# Side-chain swaps in a nanobody against a Trichomonas vaginalis bromodomain protein

The target is a bromodomain-containing protein from Trichomonas vaginalis.

Target sequence: MTLTKFQVDKCAKLIEKLLAKPICLPFIDLVDPDKDGAPDYLQIIKEPMSLHEVQKKLKNNSYSTIDQFVRDVNLIWSNAKEYNGADTLFSHMAMEAKIWFDGKMKQFSNTPEEEWTRKIQRTTQKLLEVLQHPPAELDPSGKLAHHEGEAPK

Starting nanobody, numbered sequentially along the chain: QVQLQESGGGLVQAGGSLRLSCAASGNISSLNYFGWYRQAPGKERELVASIVLGDFTIYADSVKGRFTISRDNAKNTVYLQMNSLKPEDTAVYYCAAIKVRSGFVQRSLGDENGYWGQGTQVTVSS

All structures here are predictions, and every effect on binding is computed from them rather than measured.

## R101M

The variant R101M alters a CDR3 arginine that only grazes L25 and P26 of the target. The swap is predicted to be neutral, and the starting nanobody remains the working design.

M101 brushes L25, while the binder's V105 loses its packing against target Y83. The arginine makes no salt bridge in this model, which may be why its charge can be removed at no evident cost.

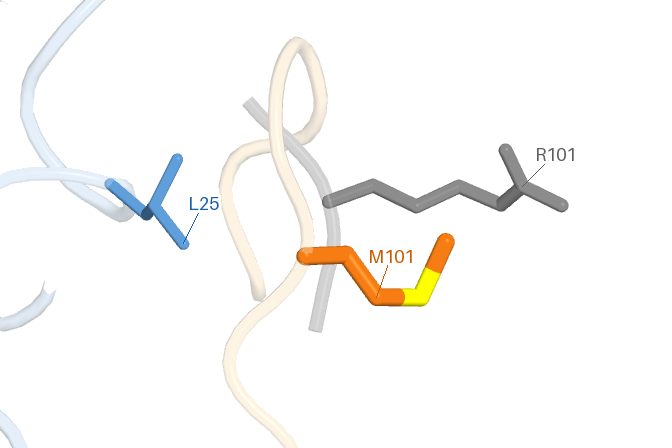
R101M beside target L25, with the old side chain in gray, the new one in orange and target residues in blue. In every panel, a dashed line is a polar contact in that particular model; only those that persist from model to model count as bonds in the text.

## F104M

In CDR3, F104 rests against the target's F90, and F104M replaces its ring with a flexible thioether chain. The modelled interface improves greatly, and this variant becomes the working design.

M104 still packs against F90. Elsewhere, binder L53 meets target P22, and binder D61 forms a backbone hydrogen bond with target D87, although this brings like charges close. The binder's Q106 and R107 lose their packing on F90 and Y83, respectively. Methionine may adapt to F90 more easily than a rigid ring and let the nanobody settle differently, but the contacts do not account for the size of the gain.

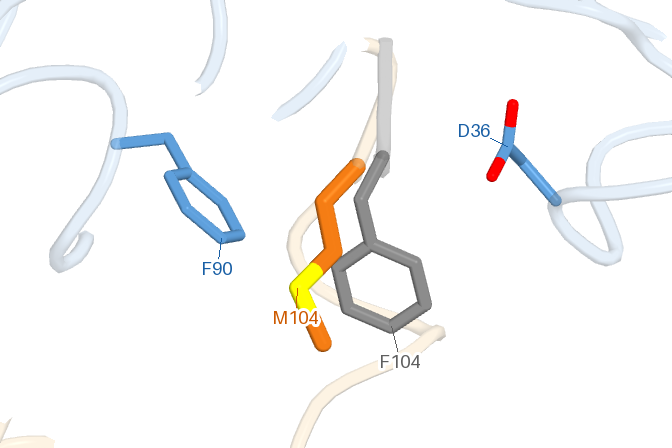
F104M with target residues D36 and F90.

## M104V and V105S

This variant makes two neighbouring CDR3 swaps, M104V and V105S. Beforehand, M104 contacts target F90, and V105 lies against target V31 and Y83. Predicted affinity is lower, so neither swap is kept.

V104 still reaches F90, whereas S105 retains Y83 but not V31. Binder R107 regains its packing on Y83. A short, branched residue may fit F90 less well, or a hydroxyl may be poorly suited to the largely nonpolar surroundings of position 105. The paired change cannot separate these possibilities.

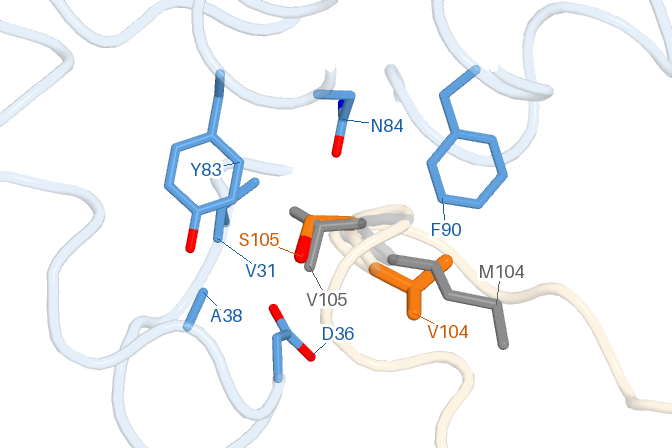
M104V and V105S with target residues V31, D36, A38, Y83, N84 and F90.

## V105M

V105M lengthens the CDR3 side chain that sits on target V31 and Y83. It is predicted to be tolerated, without a clear gain, and the working design keeps valine.

M105 preserves those contacts and extends to target F27 and N84. Binder Q106 meanwhile trades its packing on N84 and T88 for F90, among other small shifts. The site appears to have room for a longer nonpolar chain, but the added contact may be offset by the rearrangement next to it.

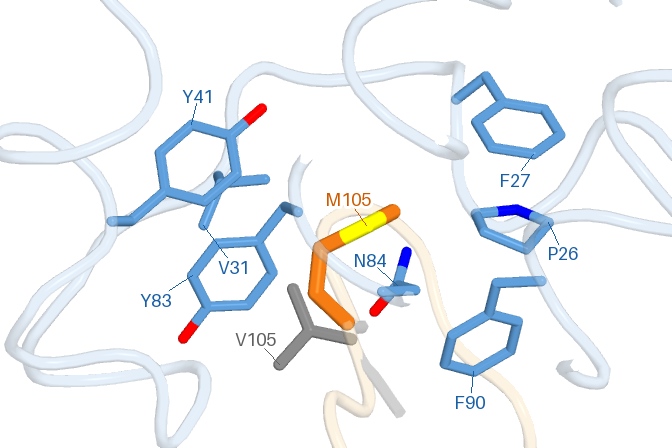
V105M with target residues P26, F27, V31, Y41, Y83, N84 and F90.

## Y33R

The CDR1 residue Y33 packs against L89 of the target, and Y33R exchanges its aromatic ring for a long, positively charged side chain. The swap is predicted to be deleterious and is dropped.

R33 touches both L89 and M93, and binder V105 picks up target A38 and Y41. However, the arginine gains no acidic partner. Placing an unpaired charge against leucine and methionine probably costs more than the extra packing returns.

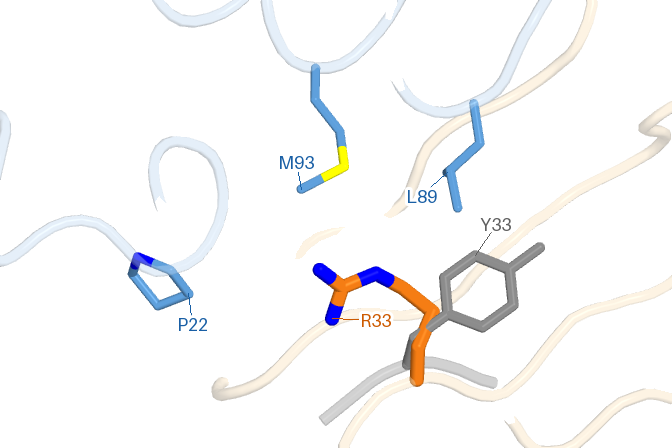
Y33R with target residues P22, L89 and M93.

## V105A

V105A trims the CDR3 valine that contacts target V31 and Y83 down to a methyl group. Predicted affinity is essentially unchanged, and the working design stays as it is.

A105 holds on to Y83 and gives up V31, while binder Q106 and R107 gain packing on target F90 and Y83, respectively. The V31 contact therefore looks dispensable. Its loss alone is unlikely to explain the earlier result for M104V with V105S.

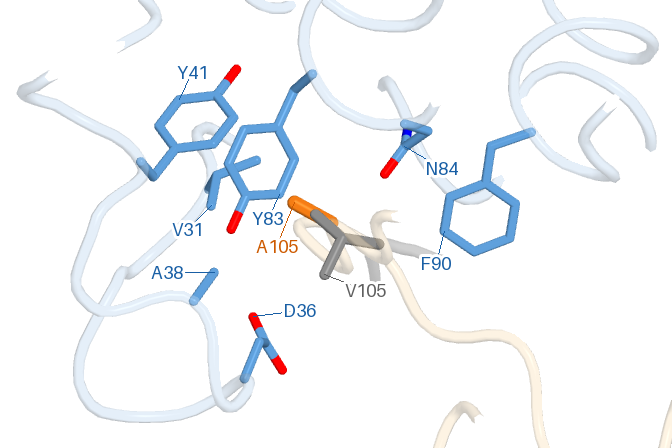
V105A with target residues V31, D36, A38, Y41, Y83, N84 and F90.

## V52I

In CDR2, V52 makes only glancing contact with target P22 and M93, and V52I adds one carbon to it. The modelled interface neither improves nor deteriorates appreciably, so valine is retained.

I52 packs against M93. In CDR3, V105 gains contact with target Y41, and R107 forms a hydrogen bond to target Y83. The larger side chain evidently fits, though these additions bring no predicted benefit.

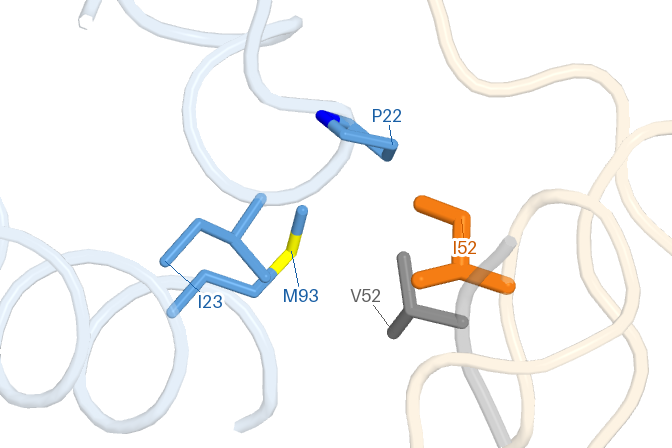
V52I with target residues P22, I23 and M93.

## S102I

S102, in CDR3, hydrogen-bonds to target D29, including its backbone. The swap S102I puts a branched hydrocarbon in place of the small hydroxyl side chain. This variant is expected to be a weaker binder and is set aside.

I102 leans on target I28 and D29 without forming those hydrogen bonds. Binder M104 gains a backbone hydrogen bond to target P26, but D61 loses its contacts with target D87. The likely problem is that isoleucine covers polar groups that serine could satisfy.

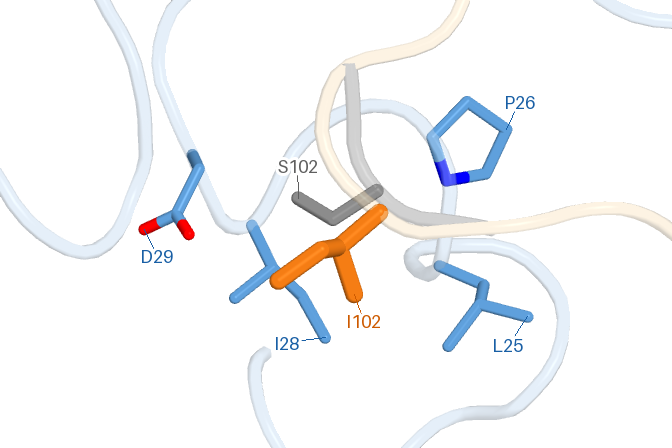
S102I with target residues L25, P26, I28 and D29.

## G103I

The backbone of CDR3 residue G103 forms a hydrogen bond with the backbone of target P26. G103I introduces a bulky side chain at this point in the loop. The modelled interface deteriorates sharply, and the working design keeps glycine.

I103 loses the hydrogen bond and scarcely reaches P26. Its neighbour S102 loses its bond to the backbone of target D29, Q106 comes off target N84, and framework E46 ends up near the like-charged target D87. Glycine probably permits a close approach or a backbone conformation that isoleucine cannot match, so the disturbance spreads along the loop.

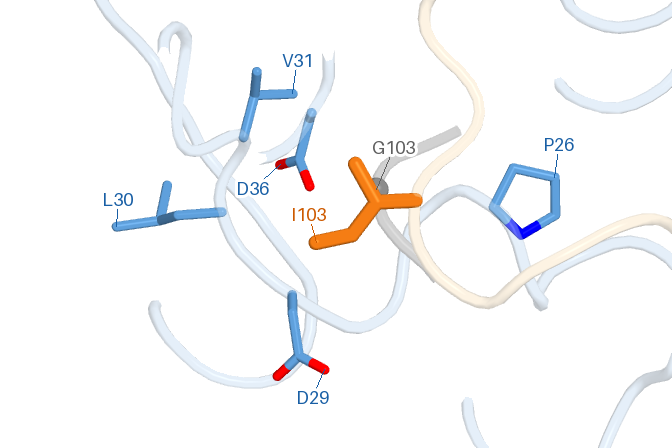
G103I with target residues P26, D29, L30, V31 and D36.

## F56L

F56L replaces a CDR2 phenylalanine that lies against target I23 with a smaller aliphatic residue. The effect is predicted to be neutral, and the swap is not carried forward.

L56 also packs on I23, and the only loss elsewhere is the packing of binder D61 on target D87. This part of the interface seems to accept a nonpolar side chain with or without a ring.

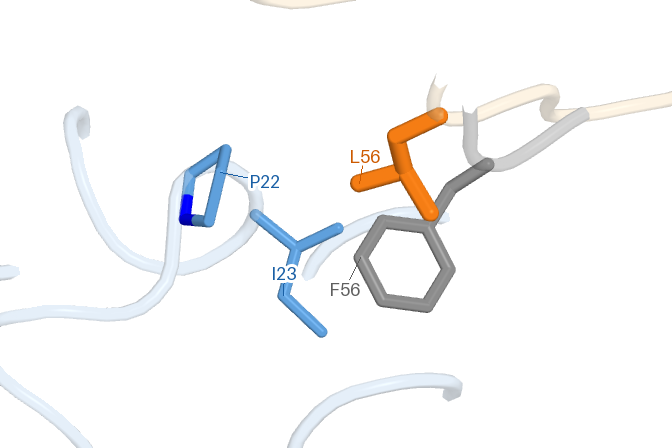
F56L with target residues P22 and I23.

## V100L

V100 of CDR3 touches L25, P26 and F90 on the target. V100L extends the side chain and moves its branch point away from the backbone. The swap is predicted to be advantageous and joins F104M in the working design.

Of those partners, L100 keeps only F90, and binder Q106 loses a hydrogen bond to the backbone of target L89. The contacts thus offer no direct explanation. Leucine may fit F90 better or place less strain on the loop.

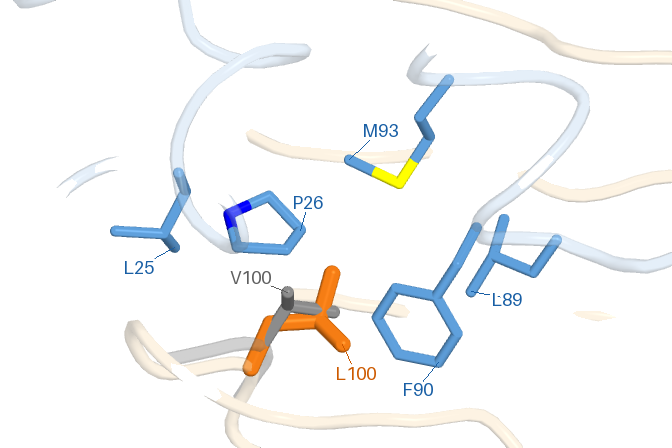
V100L with target residues L25, P26, L89, F90 and M93.

## L53P and Q106E

This variant combines L53P in CDR2 with Q106E in CDR3. L53 packs on target P22, while Q106 makes a backbone hydrogen bond with target N84 and lies against N84 and T88. Predicted affinity is higher, and both swaps enter the working design.

P53 stays on P22. E106 keeps the glutamine's contacts, adds packing on L89 and F90, and hydrogen-bonds to the backbone of both. Binder L47 and V52 also gain packing on target T88 and M93, respectively, and S102 bonds to the backbone of P26.

Target L89 and F90 lie at the start of a helix, where free backbone NH groups typically welcome a carboxylate. Glutamate may cap this helix, and proline may stiffen CDR2. Neither swap is tested alone, so the gain belongs to the pair.

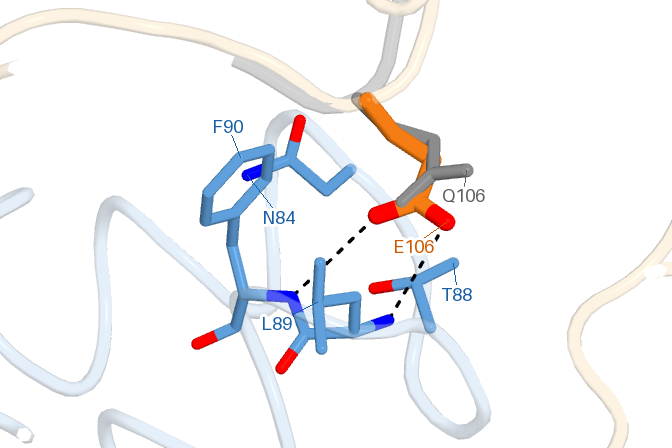
Q106E with target residues N84, T88, L89 and F90.

## V52A and L100I

V52A shortens a CDR2 side chain that now packs on target M93. It is paired with L100I in CDR3, where the leucine now contacts target L89, F90 and M93. Together they are predicted to be severely damaging, and both are discarded.

A52 only skims L89. I100 shifts to L25, P26 and F90, the partners that valine had at this position. Both positions therefore lose M93, and framework residues L47 and D61 lose contacts with target T88 and D87. Uncovering the nonpolar patch at L89 and M93 is a plausible cause, although the share due to each swap is unknown.

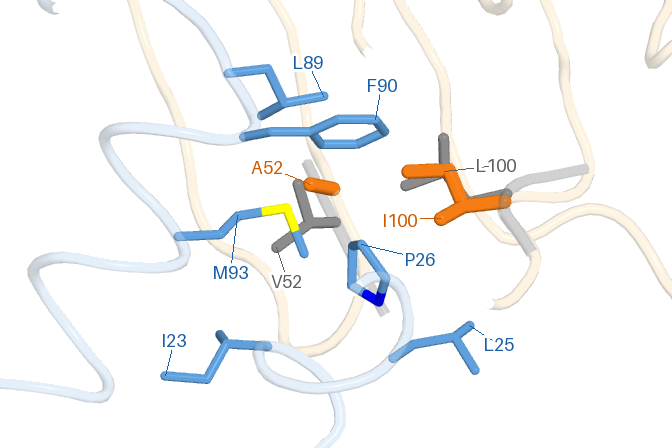
V52A and L100I with target residues I23, L25, P26, L89, F90 and M93.

## V105G

In the current working design, CDR3 residue V105 nestles among target V31, A38, Y41 and Y83. V105G removes its side chain altogether. The resulting nanobody is expected to be a weaker binder, so valine stays.

G105 has only marginal contact with target D36, N84 and F90. Binder E106 gains a hydrogen bond to T88, but S102 loses its bond to P26 and L109 leaves F90. Alanine and methionine, both tolerated in an earlier working design, kept contact with Y83. Glycine may suffer from losing that contact, from loosening the loop, or both.

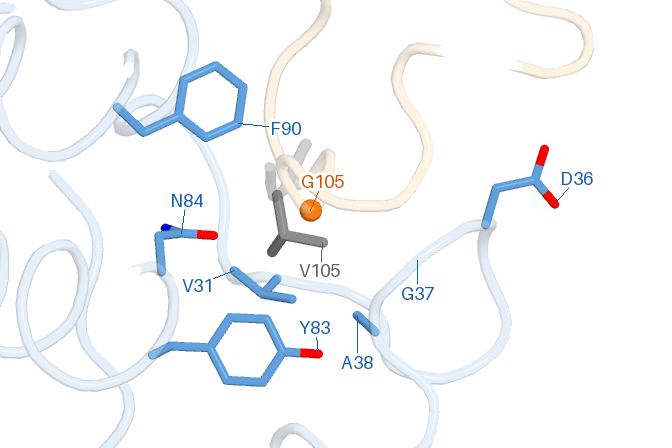
V105G with target residues V31, D36, G37, A38, Y83, N84 and F90.

## I58F

I58 of CDR2 packs against target L89, H92 and M93, and I58F puts a larger, flat ring in its place. The modelled interface deteriorates, and the swap is not adopted.

F58 keeps L89 and H92 but exchanges M93 for T88. Although binder F56 now reaches M93, framework L47 loses T88 and L89, and D61 loses its backbone hydrogen bond with target D87. The ring may crowd the adjacent framework off this part of the target.

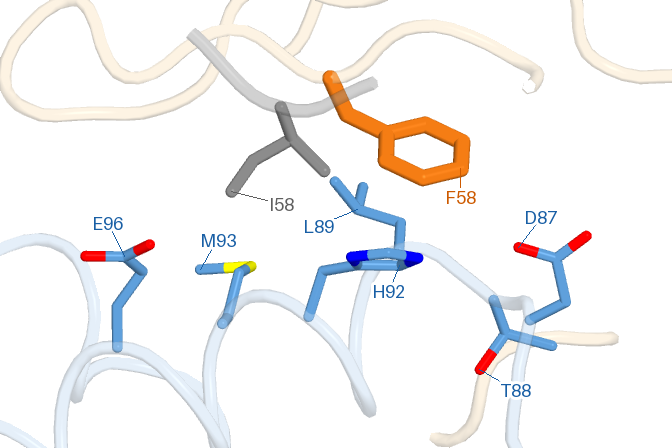
I58F with target residues D87, T88, L89, H92, M93 and E96.

## The resulting design and what the target favors

The best design overall carries L53P, V100L, F104M and Q106E. It is expected to be a much stronger binder than the starting nanobody, and its interface is predicted with confidence.

Final sequence: QVQLQESGGGLVQAGGSLRLSCAASGNISSLNYFGWYRQAPGKERELVASIVPGDFTIYADSVKGRFTISRDNAKNTVYLQMNSLKPEDTAVYYCAAIKLRSGMVERSLGDENGYWGQGTQVTVSS

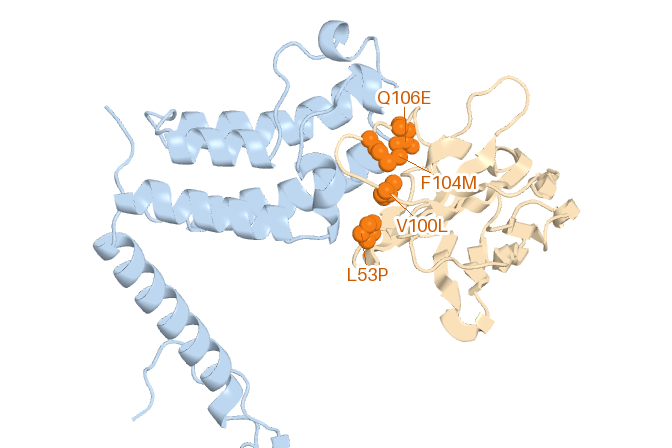
The final complex, with the target in pale blue, the binder in pale orange and the side chains that differ from the start as orange spheres.

The predictions favor well-fitted nonpolar side chains over target L89, F90 and M93, supplied by the binder's Y33, L47, V52, I58, L100 and M104. Methionine is preferred to phenylalanine at 104, and leucine to valine at 100. There is more latitude at binder position 52 (valine or isoleucine), at 56 against target I23 (phenylalanine or leucine), and at 105 against target Y83 (alanine, valine or methionine).

The favored polar contacts largely involve the target's backbone. A small hydrogen-bonding residue at binder position 102 and glycine at 103 suit the stretch from L25 to D29. Glutamate at 106 bonds to L89 and F90, though its predicted benefit is seen only together with proline at 53. In the final model, binder R101 and R107 form salt bridges with target D36 and D40, respectively, but R101 is replaceable in the starting design and R107 is untested.

The models argue against bulky, branched residues at binder positions 102 and 103, arginine at 33, phenylalanine at 58 and glycine at 105. They also disfavor the pairs M104V with V105S and V52A with L100I. Extra contacts alone do not reliably raise predicted affinity, and the favored designs preserve the CDR3 hydrogen bonds while keeping the target's nonpolar patch covered.